Fitting a minibinder to a Rhodococcus DUF3558 family protein

A binder for this site has to satisfy two kinds of chemistry at once. The target, a DUF3558 family protein from Rhodococcus, presents strands on which aromatic rings lie among glutamines, threonines and arginines, with hydrophobic loop residues nearby. Covering the nonpolar groups is favorable, but any polar group buried along with them loses its water and needs a new hydrogen-bond partner.

The target sequence is: MGSPVAELWDPCSLPADVLLSVEVEPEPRNATTQQQGDYQWKFCTFELEQSLLTVFSTTTPFDDVAADVRATERQPIFVAGEPAVQFLVPEISPIPSCFVSTGRSFGTVQFRVTERSVGTFPISEICASARLLADALADNAN

The starting binder, a helical protein of 75 residues, is: GEEEVVEKAKELYEKYKNGEITAKELLDEEVEYVKDYDEETVIKIFKKMIESVNPNATSPMYMTALSDELNYWRQ

Backbone model:
């Protein structure tokens, strides 16, 4: 059961200078706020040269995001000194992507790096990008 | 309108699952069908598509699918 919606951080609020420091285009490509079941989600998509970064903010508890049965290759990691989990979700998405999720008082923040063109990068490079971006951005994702 | 696009999407998804088309072909066709709509309408259409082909998706699975459709649409 997630936290009340009114306190959910807006991922489109990431500072332009922080995004530019890791070569992310600061103008969001798209943004949405959605309710699904008991959980509220906000997500914001930013462009990189060869990939997309989608940042999710959700009232879904971190343990529930990380334990989703379709998430595979889960790796406990640290992002900006905080516990996080890296994982893949190949059964849901036909586009290669990698997730890095970390817990917040309101629920979960999730960084997803997605290829622009299917089959361009090995998954290890996509995940490395997700970890690098999460590490650079997580202190501003509150 | 929206109902026609949703019915086409269900047909394409079945072809994708059956191996008749690739993931790229599926996504390219979906984008073509919604290319002239505004974002709010596109989100509405994609939500209906996801619900019709995976009515039992958990919230994380649903939002992953929705973000995937939107990210591809805006390429």
């Amino acid at each position: 059961m997630g936290s009340p919606v009114a306190e959910l951080w807006d991922p489109c609020s990431l500072p332009a200078d922080v995004l530019l420091s890791v070569e992310v285009e600061p103008e969001p490509r798209n943004a949405t706020t959605q309710q699904q079941g008991d959980y509220q989600w906000k997500f914001c998509t930013f462009e990189l040269e060869q990939s997309l970064l989608t940042v999710f903010s959700t009232t879904t508890p971190f343990d529930d995001v990380a334990a989703d049965v379709r998430a595979t290759e889960r790796q406990p990691i640290f992002v900006a000194g905080e516990p996080a989990v890296q994982f893949l979700v190949p059964e849901i998405s036909p586009i290669p992507s990698c997730f890095v999720s970390t817990g917040r008082s309101f629920g979960t923040v999730q960084f997803r790096v997605t290829e622009r063109s299917v089959g361009t990068f090995p998954i290890s490079e996509i995940c490395a990008s997700a970890r690098l971006l999460a590490d650079a951005l997580a202190d501003n994702a509150n | 309108g929206e109902e026609e696009v949703v019915e086409k999407a269900k047909e394409l998804y079945e072809k994708y699952k059956n191996g008749e088309i690739t993931a790229k072909e599926l996504l390219d066709e979906e984008v073509e069908y919604v290319k002239d709509y505004d974002e709010e309408t596109v989100i509405k259409i994609f939500k209906k598509m996801i619900e019709s082909v995976n009515p039992n998706a958990t919230s994380p699975m649903y939002m992953t699918a929705l973000s995937d459709e939107l990210n591809y649409w805006r390429q």

All structures and binding changes described here come from computation, and none from experiment. Every edit is made in the binder, and each trial is compared with the reference, the best design up to that point. At the start, the binder's fourth helix lies across the target's strands, while its first two helices meet the target's loop at Pro94 and Ile95.

The first trial is Ala57Ile + Leu66Asn. Ala57, in a loop, only grazes the target's Gln36, while Leu66, on the fourth helix, rests against the target's Gln34 and Phe43. With these edits, the binder likely ranks far below the reference. No reliable binding arrangement emerges. A polar amide may be a poor substitute for leucine beside an aromatic ring, although the bulkier Ile57 could also be responsible.

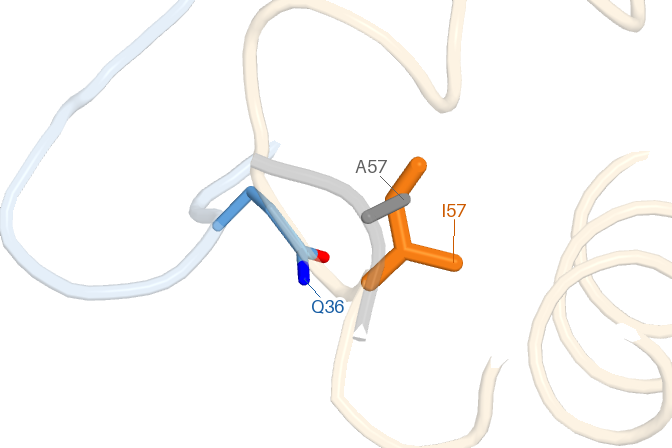
Ala57Ile near the target's Gln36, overlaid on the earlier design's pose, with the old side chain gray, the new one orange and target residues blue. Dashes in these pictures mark polar contacts in a single prediction; the text goes by what most predictions agree on, which may be fewer bonds.

Next comes Tyr62Gln + Arg74Trp. Tyr62 lies against the target's Gln36, and Arg74 makes a backbone hydrogen bond with the target's Arg29. After these edits, the predicted affinity is much lower. The variant cannot be placed on the target with confidence, so contacts cannot show which edit is costly.

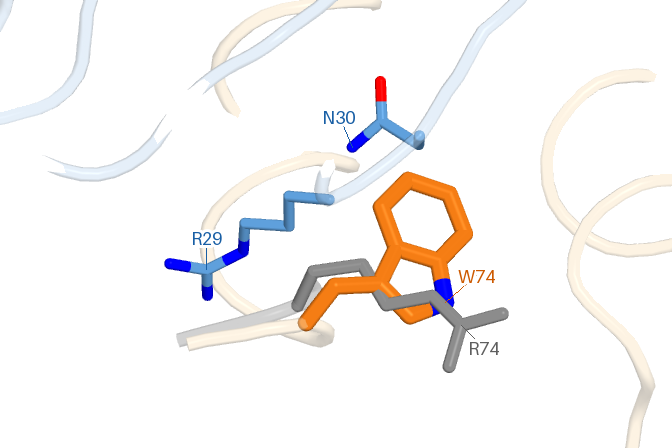
Arg74Trp beside the target's Arg29 and Asn30, overlaid on the earlier design's pose.

Leu66Met + Asn71His changes the leucine over the target's Phe43 and a well-connected asparagine. Asn71 hydrogen-bonds to the target's Thr45 and Thr54, touches its Leu52, and has a backbone bond with its Arg29. Per the model, the pair probably lowers affinity sharply. The bound geometry is again uncertain. An amide can donate and accept hydrogen bonds within a small space, and a histidine ring may not reproduce that fit, though its effect is not separated from that of Met66.

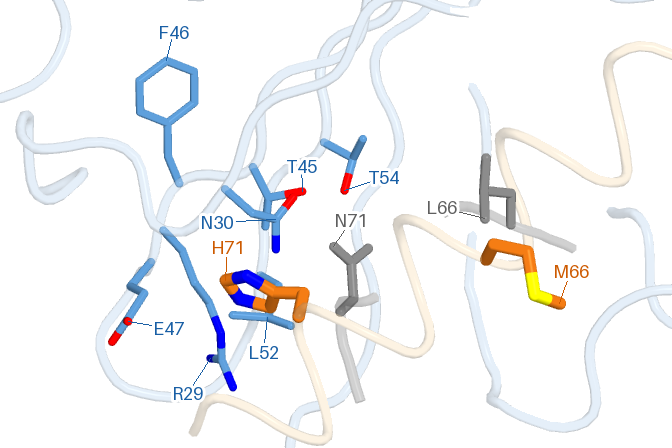
Asn71His and Leu66Met overlaid on the earlier design's pose, with target residues including Arg29, Thr45, Leu52 and Thr54.

Met63Phe + Thr64Ser alters neighbors on the fourth helix. Met63 lies against the target's Gln34, Gln36 and Trp41, and Thr64 against its Ile92 and Phe99. This variant is predicted to show weaker binding than the reference. It has no dependable pose. A rigid ring may fit less well than a flexible methionine, and serine lacks the methyl group that threonine offers to nonpolar neighbors.

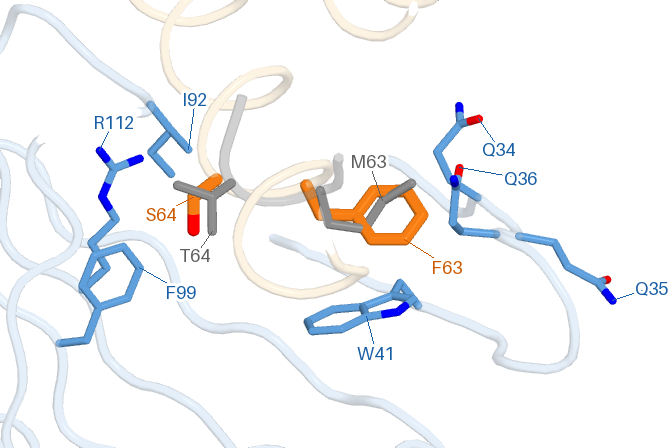
Met63Phe and Thr64Ser with target residues including Gln34, Gln36, Trp41, Ile92 and Phe99.

Leu66Ser + Gln75Tyr pairs another change at Leu66 with one at the terminal glutamine, which only brushes the target's Arg29 and Arg116. For binding to the target, the combination is predicted to be strongly detrimental, and its placement is unresolved. Asparagine, methionine and serine at position 66 have now all appeared in poor variants. This suggests that leucine's shape matters, but each came with a second edit.

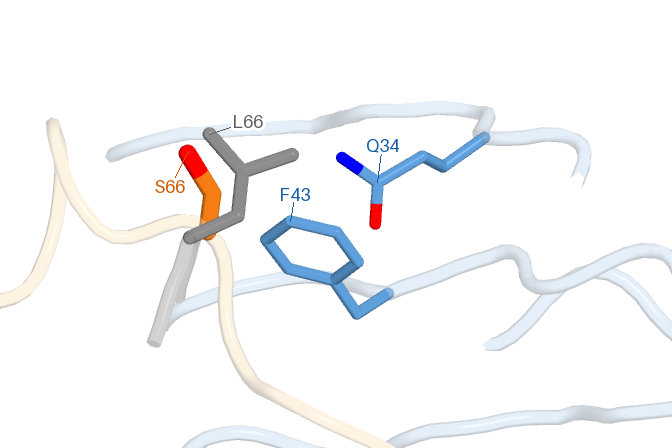
Leu66Ser beside the target's Gln34 and Phe43.

Pro60Thr replaces a proline that sits against the target's Trp41, near the start of the fourth helix. Against the target, this form is expected to perform better than the reference. Thr60 keeps the tryptophan contact, and the binder's Met63 now also reaches the target's Phe43. Releasing the proline's backbone constraint may let the helix settle more closely. Pro60Thr is carried forward.

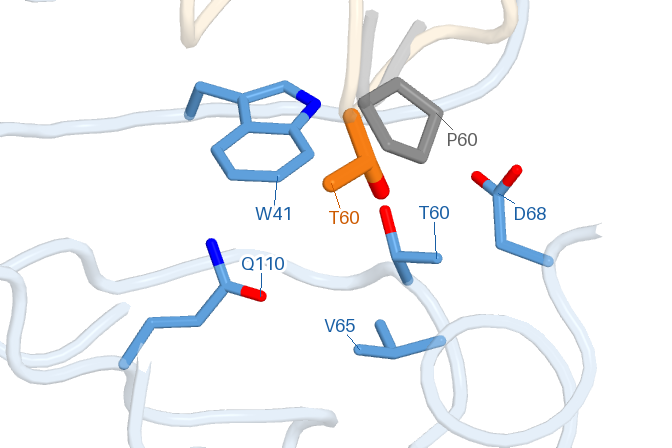
Pro60Thr with the target's Trp41, Val65 and Asp68 among the surrounding residues.

Asn54Tyr enlarges a loop residue that scarcely reaches the target's Ile92. With this edit, the binder likely ranks alongside the reference. The new ring does lie against Ile92, but that added contact is evidently not enough, and the edit is not kept.

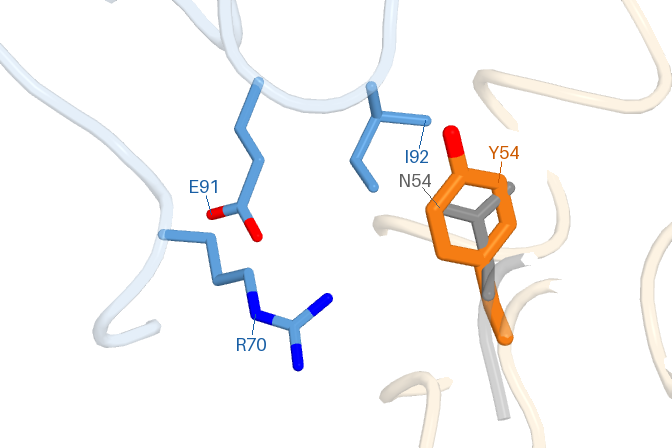
Asn54Tyr near the target's Arg70, Glu91 and Ile92.

Asn54Tyr + Tyr62Val repeats that edit and also shrinks the tyrosine lying against the target's Gln36. After these edits, the computed affinity is higher. Tyr54 touches the target's Ile92 and hydrogen-bonds to the backbone of its Glu91. Val62 still meets Gln36, which gains hydrogen bonds from the binder's Lys47 and Glu51. Since Asn54Tyr alone was neutral, the gain appears to need Val62, by itself or together with Tyr54. The smaller side chain may give polar partners access to the glutamine. Both edits enter the reference.

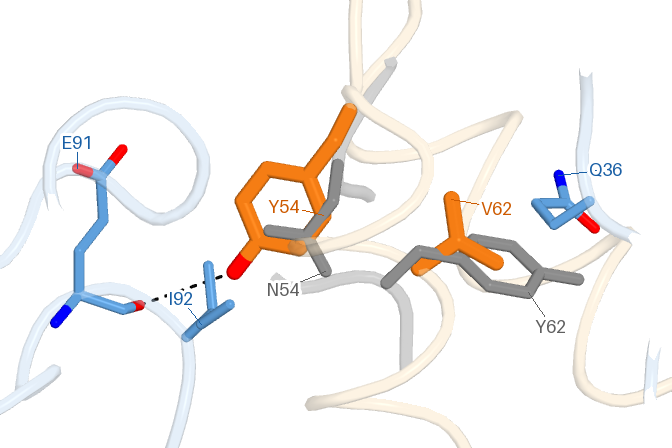
Asn54Tyr and Tyr62Val with the target's Gln36, Glu91 and Ile92.

Thr58Tyr + Thr60Trp puts aromatic rings in place of threonines. In the reference, Thr58 hydrogen-bonds to the backbone of the target's Asp68. Thr60 also bonds to that aspartate and touches the target's Trp41 and Val69. Per the model, the pair probably reduces affinity greatly. Trp60 reaches the target's Val65, Phe87 and Val89 and hydrogen-bonds to its Gln110, but Tyr58 makes only glancing contact, and neither bonds to Asp68. The wider nonpolar contact apparently fails to make up for the close polar fit.

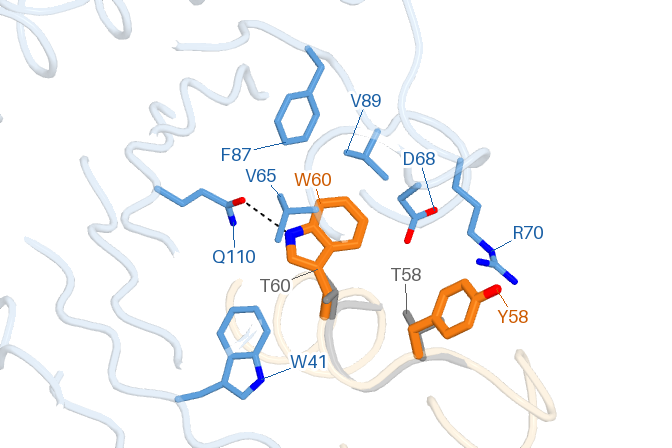
Thr60Trp and Thr58Tyr with target residues including Trp41, Val65, Asp68, Phe87 and Gln110.

Asp68Asn + Arg74Val removes opposite charges from the binder. Its own Asp68 forms a salt bridge with the target's Arg112 and a hydrogen bond with the target's Ser93, while Arg74 now bonds to the target's Asn30 and Thr32. The variant is expected to bind on a par with the reference. Asn68 hydrogen-bonds to the target's Arg112 and Ile92 backbone, and Val74 rests on the target's Arg29 and Asn30. A neutral hydrogen bond may thus stand in for the salt bridge, unless the edits offset each other. Neither is kept.

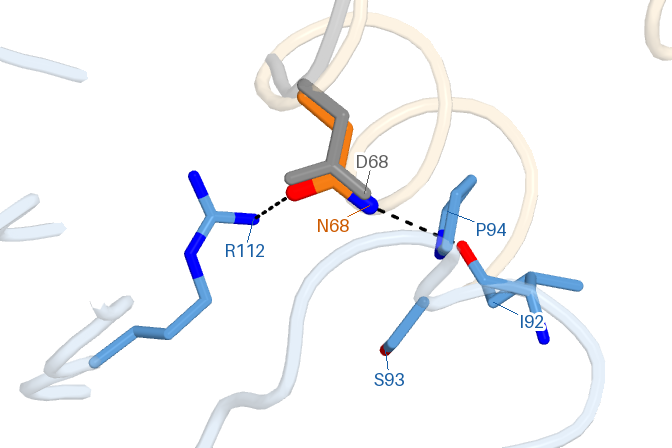
Asp68Asn with the target's Ile92, Ser93, Pro94 and Arg112.

In Ser59Pro + Met63Leu, the serine being replaced touches the target's Gln36 and Tyr39, and the methionine its Gln34, Gln36 and Trp41. For binding, this pair is predicted to be highly detrimental. Pro59 loses Tyr39, and the binder's Thr60 no longer rests on the target's Asp68 and Val69. Leu63 keeps the methionine's partners and adds the target's Phe43. The start of the helix may have shifted, but either edit could be the cause.

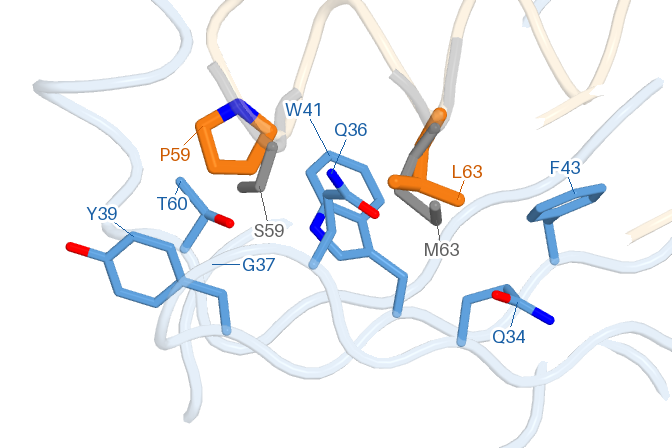
Met63Leu and Ser59Pro with target residues including Gln34, Gln36, Tyr39, Trp41 and Phe43.

Lys47Leu changes a lysine on the third helix that hydrogen-bonds to the target's Gln34, Gln36 and Gln35 backbone. Against the target, this form is expected to perform worse than the reference. Leu47 hardly reaches the glutamines and cannot donate side-chain hydrogen bonds. This single edit suggests that the position needs lysine's reach and polar tip.

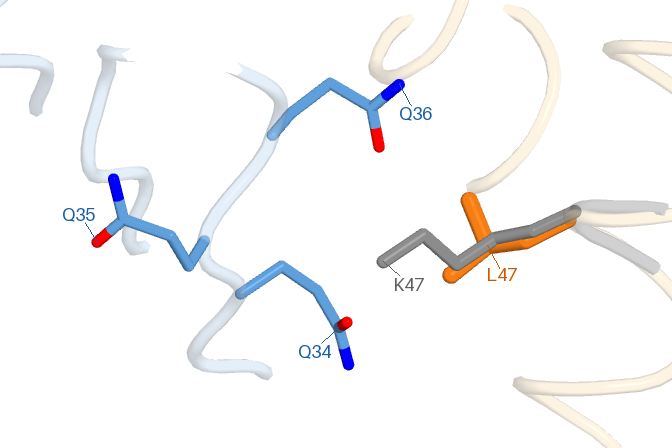
Lys47Leu beside the target's Gln34, Gln35 and Gln36.

Glu39Trp + Val62Ser alters a glutamate in faint contact with the target's Ala31 and the valine against the target's Gln36. With these edits, the binder likely ranks far below the reference. No trustworthy pose is found. The tryptophan may crowd the edge of the interface, or serine may offer too little nonpolar surface at position 62.

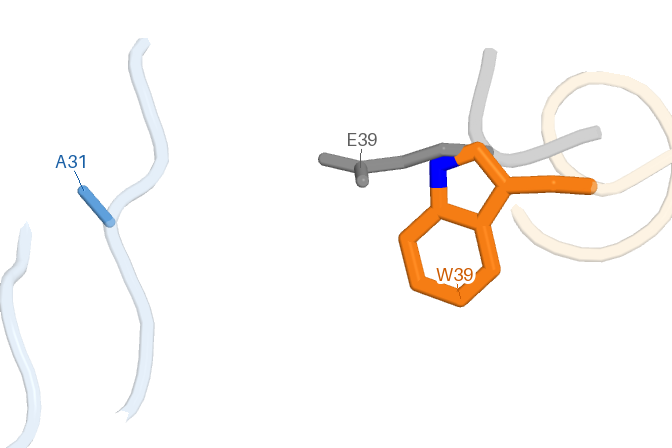
Glu39Trp near the target's Ala31, overlaid on the earlier design's pose.

Glu39Gln + Lys47Phe revisits that peripheral glutamate and the lysine bonded to the target's glutamines. After these edits, the modelled affinity is much lower. Gln39 gains a hydrogen bond to the backbone of the target's Ala31. Phe47, however, merely leans on the target's Gln34, and the binder's Glu51 loses its bond to the target's Gln36. As with leucine, a nonpolar residue at 47 seems to break up the polar network, though Gln39 may contribute.

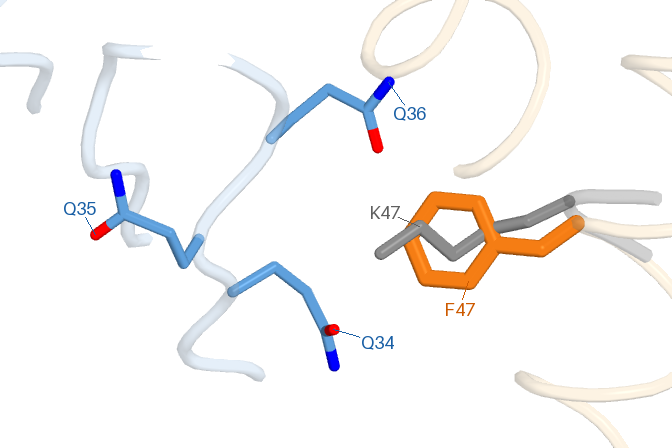
Lys47Phe beside the target's Gln34, Gln35 and Gln36.

Tyr13Trp + Arg74Lys changes opposite ends of the chain. Tyr13 has no consistent contact with the target, whereas Arg74 hydrogen-bonds to the target's Asn30 and Thr32. Per the model, the pair probably boosts affinity. Trp13 reaches the target's Pro94, as does the binder's Leu27, while Lys74 touches Asn30 without the arginine's hydrogen bonds. The binder's Met63 regains the target's Phe43, as Leu66 and Leu70 lose it. Aromatic rings pack well against proline, which makes Trp13 a plausible but unproven source of the gain. Both edits are carried forward.

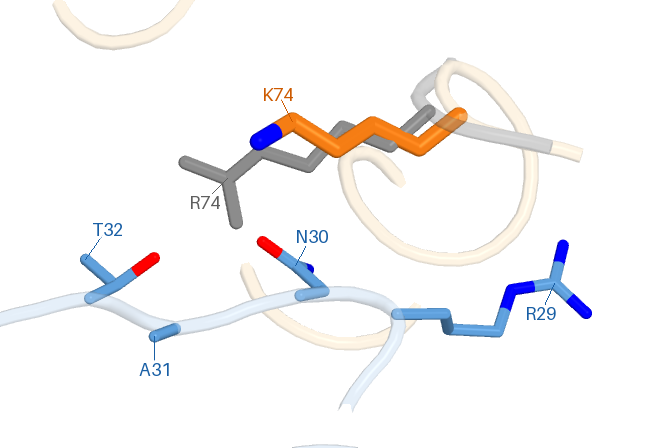
Arg74Lys with the target's Arg29, Asn30, Ala31 and Thr32.

Leu26Tyr + Lys74Arg replaces a leucine that just brushes the target's Pro94 and restores arginine beside the target's Asn30. The variant is predicted to bind more weakly than the reference. Arg74 recovers its bonds to the target's Asn30 and Thr32, but Tyr26 finds no lasting contact, and the binder's Thr64 loses its contacts with the target's Val69 and Arg112. Recovered hydrogen bonds evidently do not guarantee a gain, although the cost may lie with Tyr26.

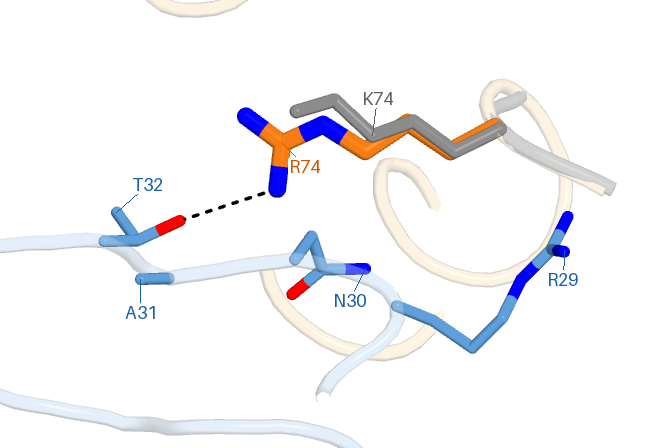
Lys74Arg with the target's Arg29, Asn30, Ala31 and Thr32.

Met61Lys puts a charge where methionine lies among the target's Val69, Arg70 and Ile92. For binding, the edit is predicted to be severely detrimental. Of these partners, Lys61 retains only Ile92. The two side chains are similarly long and flexible, so the likely problem is a positive charge placed among nonpolar groups and next to an arginine.

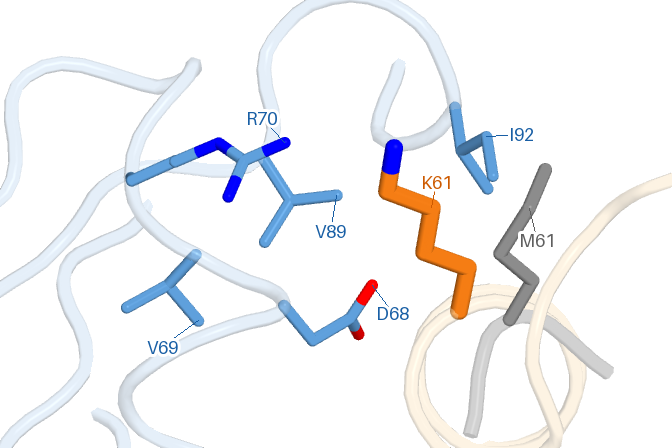
Met61Lys with target residues including Val69, Arg70 and Ile92.

Ile43Arg + Met63Leu changes an isoleucine that skims the target's Thr32 and Gln34, along with the methionine spanning the target's Gln34, Gln36, Trp41 and Phe43. Against the target, this form is expected to perform far worse than the reference. Arg43 remains marginal, Leu63 misses Phe43, and the binder's Lys47 loses Gln34. Leu63 has now appeared in poor variants both with and without the Phe43 contact, so that contact alone is an unlikely explanation.

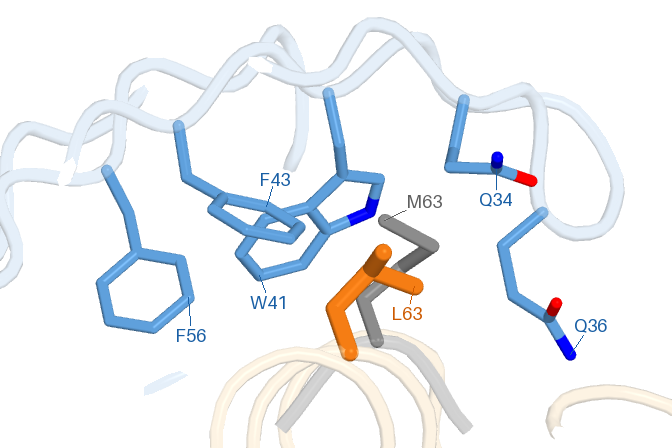
Met63Leu with the target's Gln34, Gln36, Trp41, Phe43 and Phe56.

Met63Tyr changes the same methionine, with the same partners, on its own. With this edit, the binder likely ranks far below the reference. Tyr63 keeps the target's Gln34, Gln36 and Trp41 but not its Phe43, and the binder's Lys47 and Glu51 lose their hydrogen bonds to Gln34 and Gln36, respectively. Taken with the phenylalanine and leucine variants, this suggests that an unbranched, flexible chain fits best between the target's rings and glutamines.

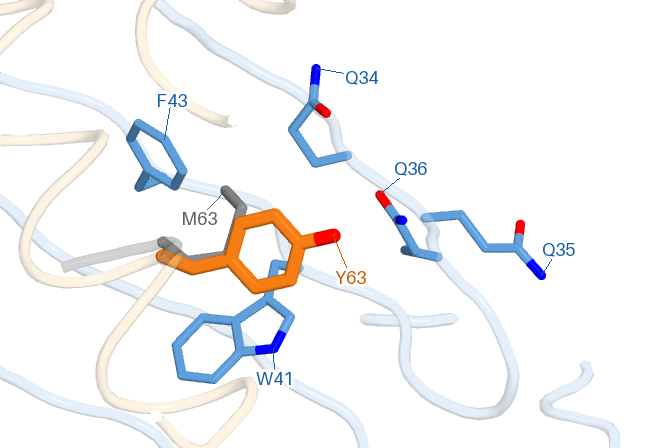
Met63Tyr with the target's Gln34, Gln35, Gln36, Trp41 and Phe43.

The best design overall is therefore the one reached with Tyr13Trp + Arg74Lys, which also carries Asn54Tyr, Pro60Thr and Tyr62Val. It is predicted to bind far better than the starting design, through a confidently modelled interface.

Its sequence is: GEEEVVEKAKELWEKYKNGEITAKELLDEEVEYVKDYDEETVIKIFKKMIESVYPNATSTMVMTALSDELNYWKQ

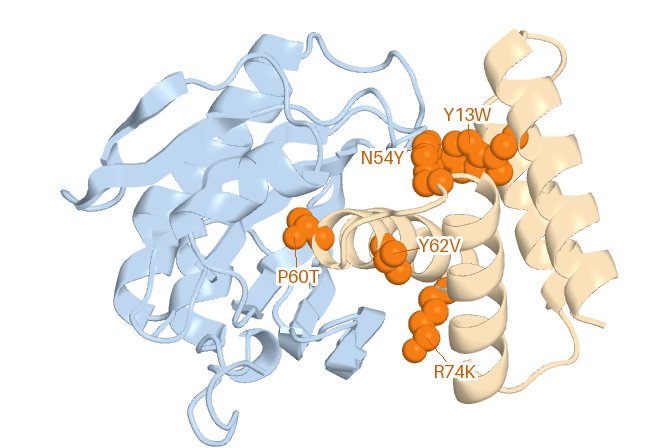
The whole final complex, with the target pale blue, the binder pale orange and the side chains that differ from the start as orange spheres.

For this target, the predictions favor an interface carried by the binder's fourth helix, with flexible, uncharged methionines at 61 and 63. The first meets the target's Val69, Arg70 and Ile92, and the second its glutamines, Trp41 and Phe43. Threonine is preferred to proline at 60 and, like Thr58, supplies a hydrogen bond to the target's Asp68. A compact valine suits position 62, leaving Lys47 and Glu51 to pair with the target's glutamines. The binder's Ser67 and Asp68 engage the target's Arg112, though the charge at 68 may be dispensable. Thr64, Leu66 and Asn71 are best retained, on the weaker evidence of paired edits. At the rim, the favored design sets Trp13 and Tyr16 against the target's Pro94, and Tyr54 against its Ile92.

The predictions most clearly disfavor a positive charge at 61, tyrosine at 63 and a nonpolar residue at 47. Less directly, they argue against phenylalanine or leucine at 63, proline at 59, and large rings at 58 and 60 together. Throughout, they favor side chains that cover the target's nonpolar patches while leaving its polar groups well paired.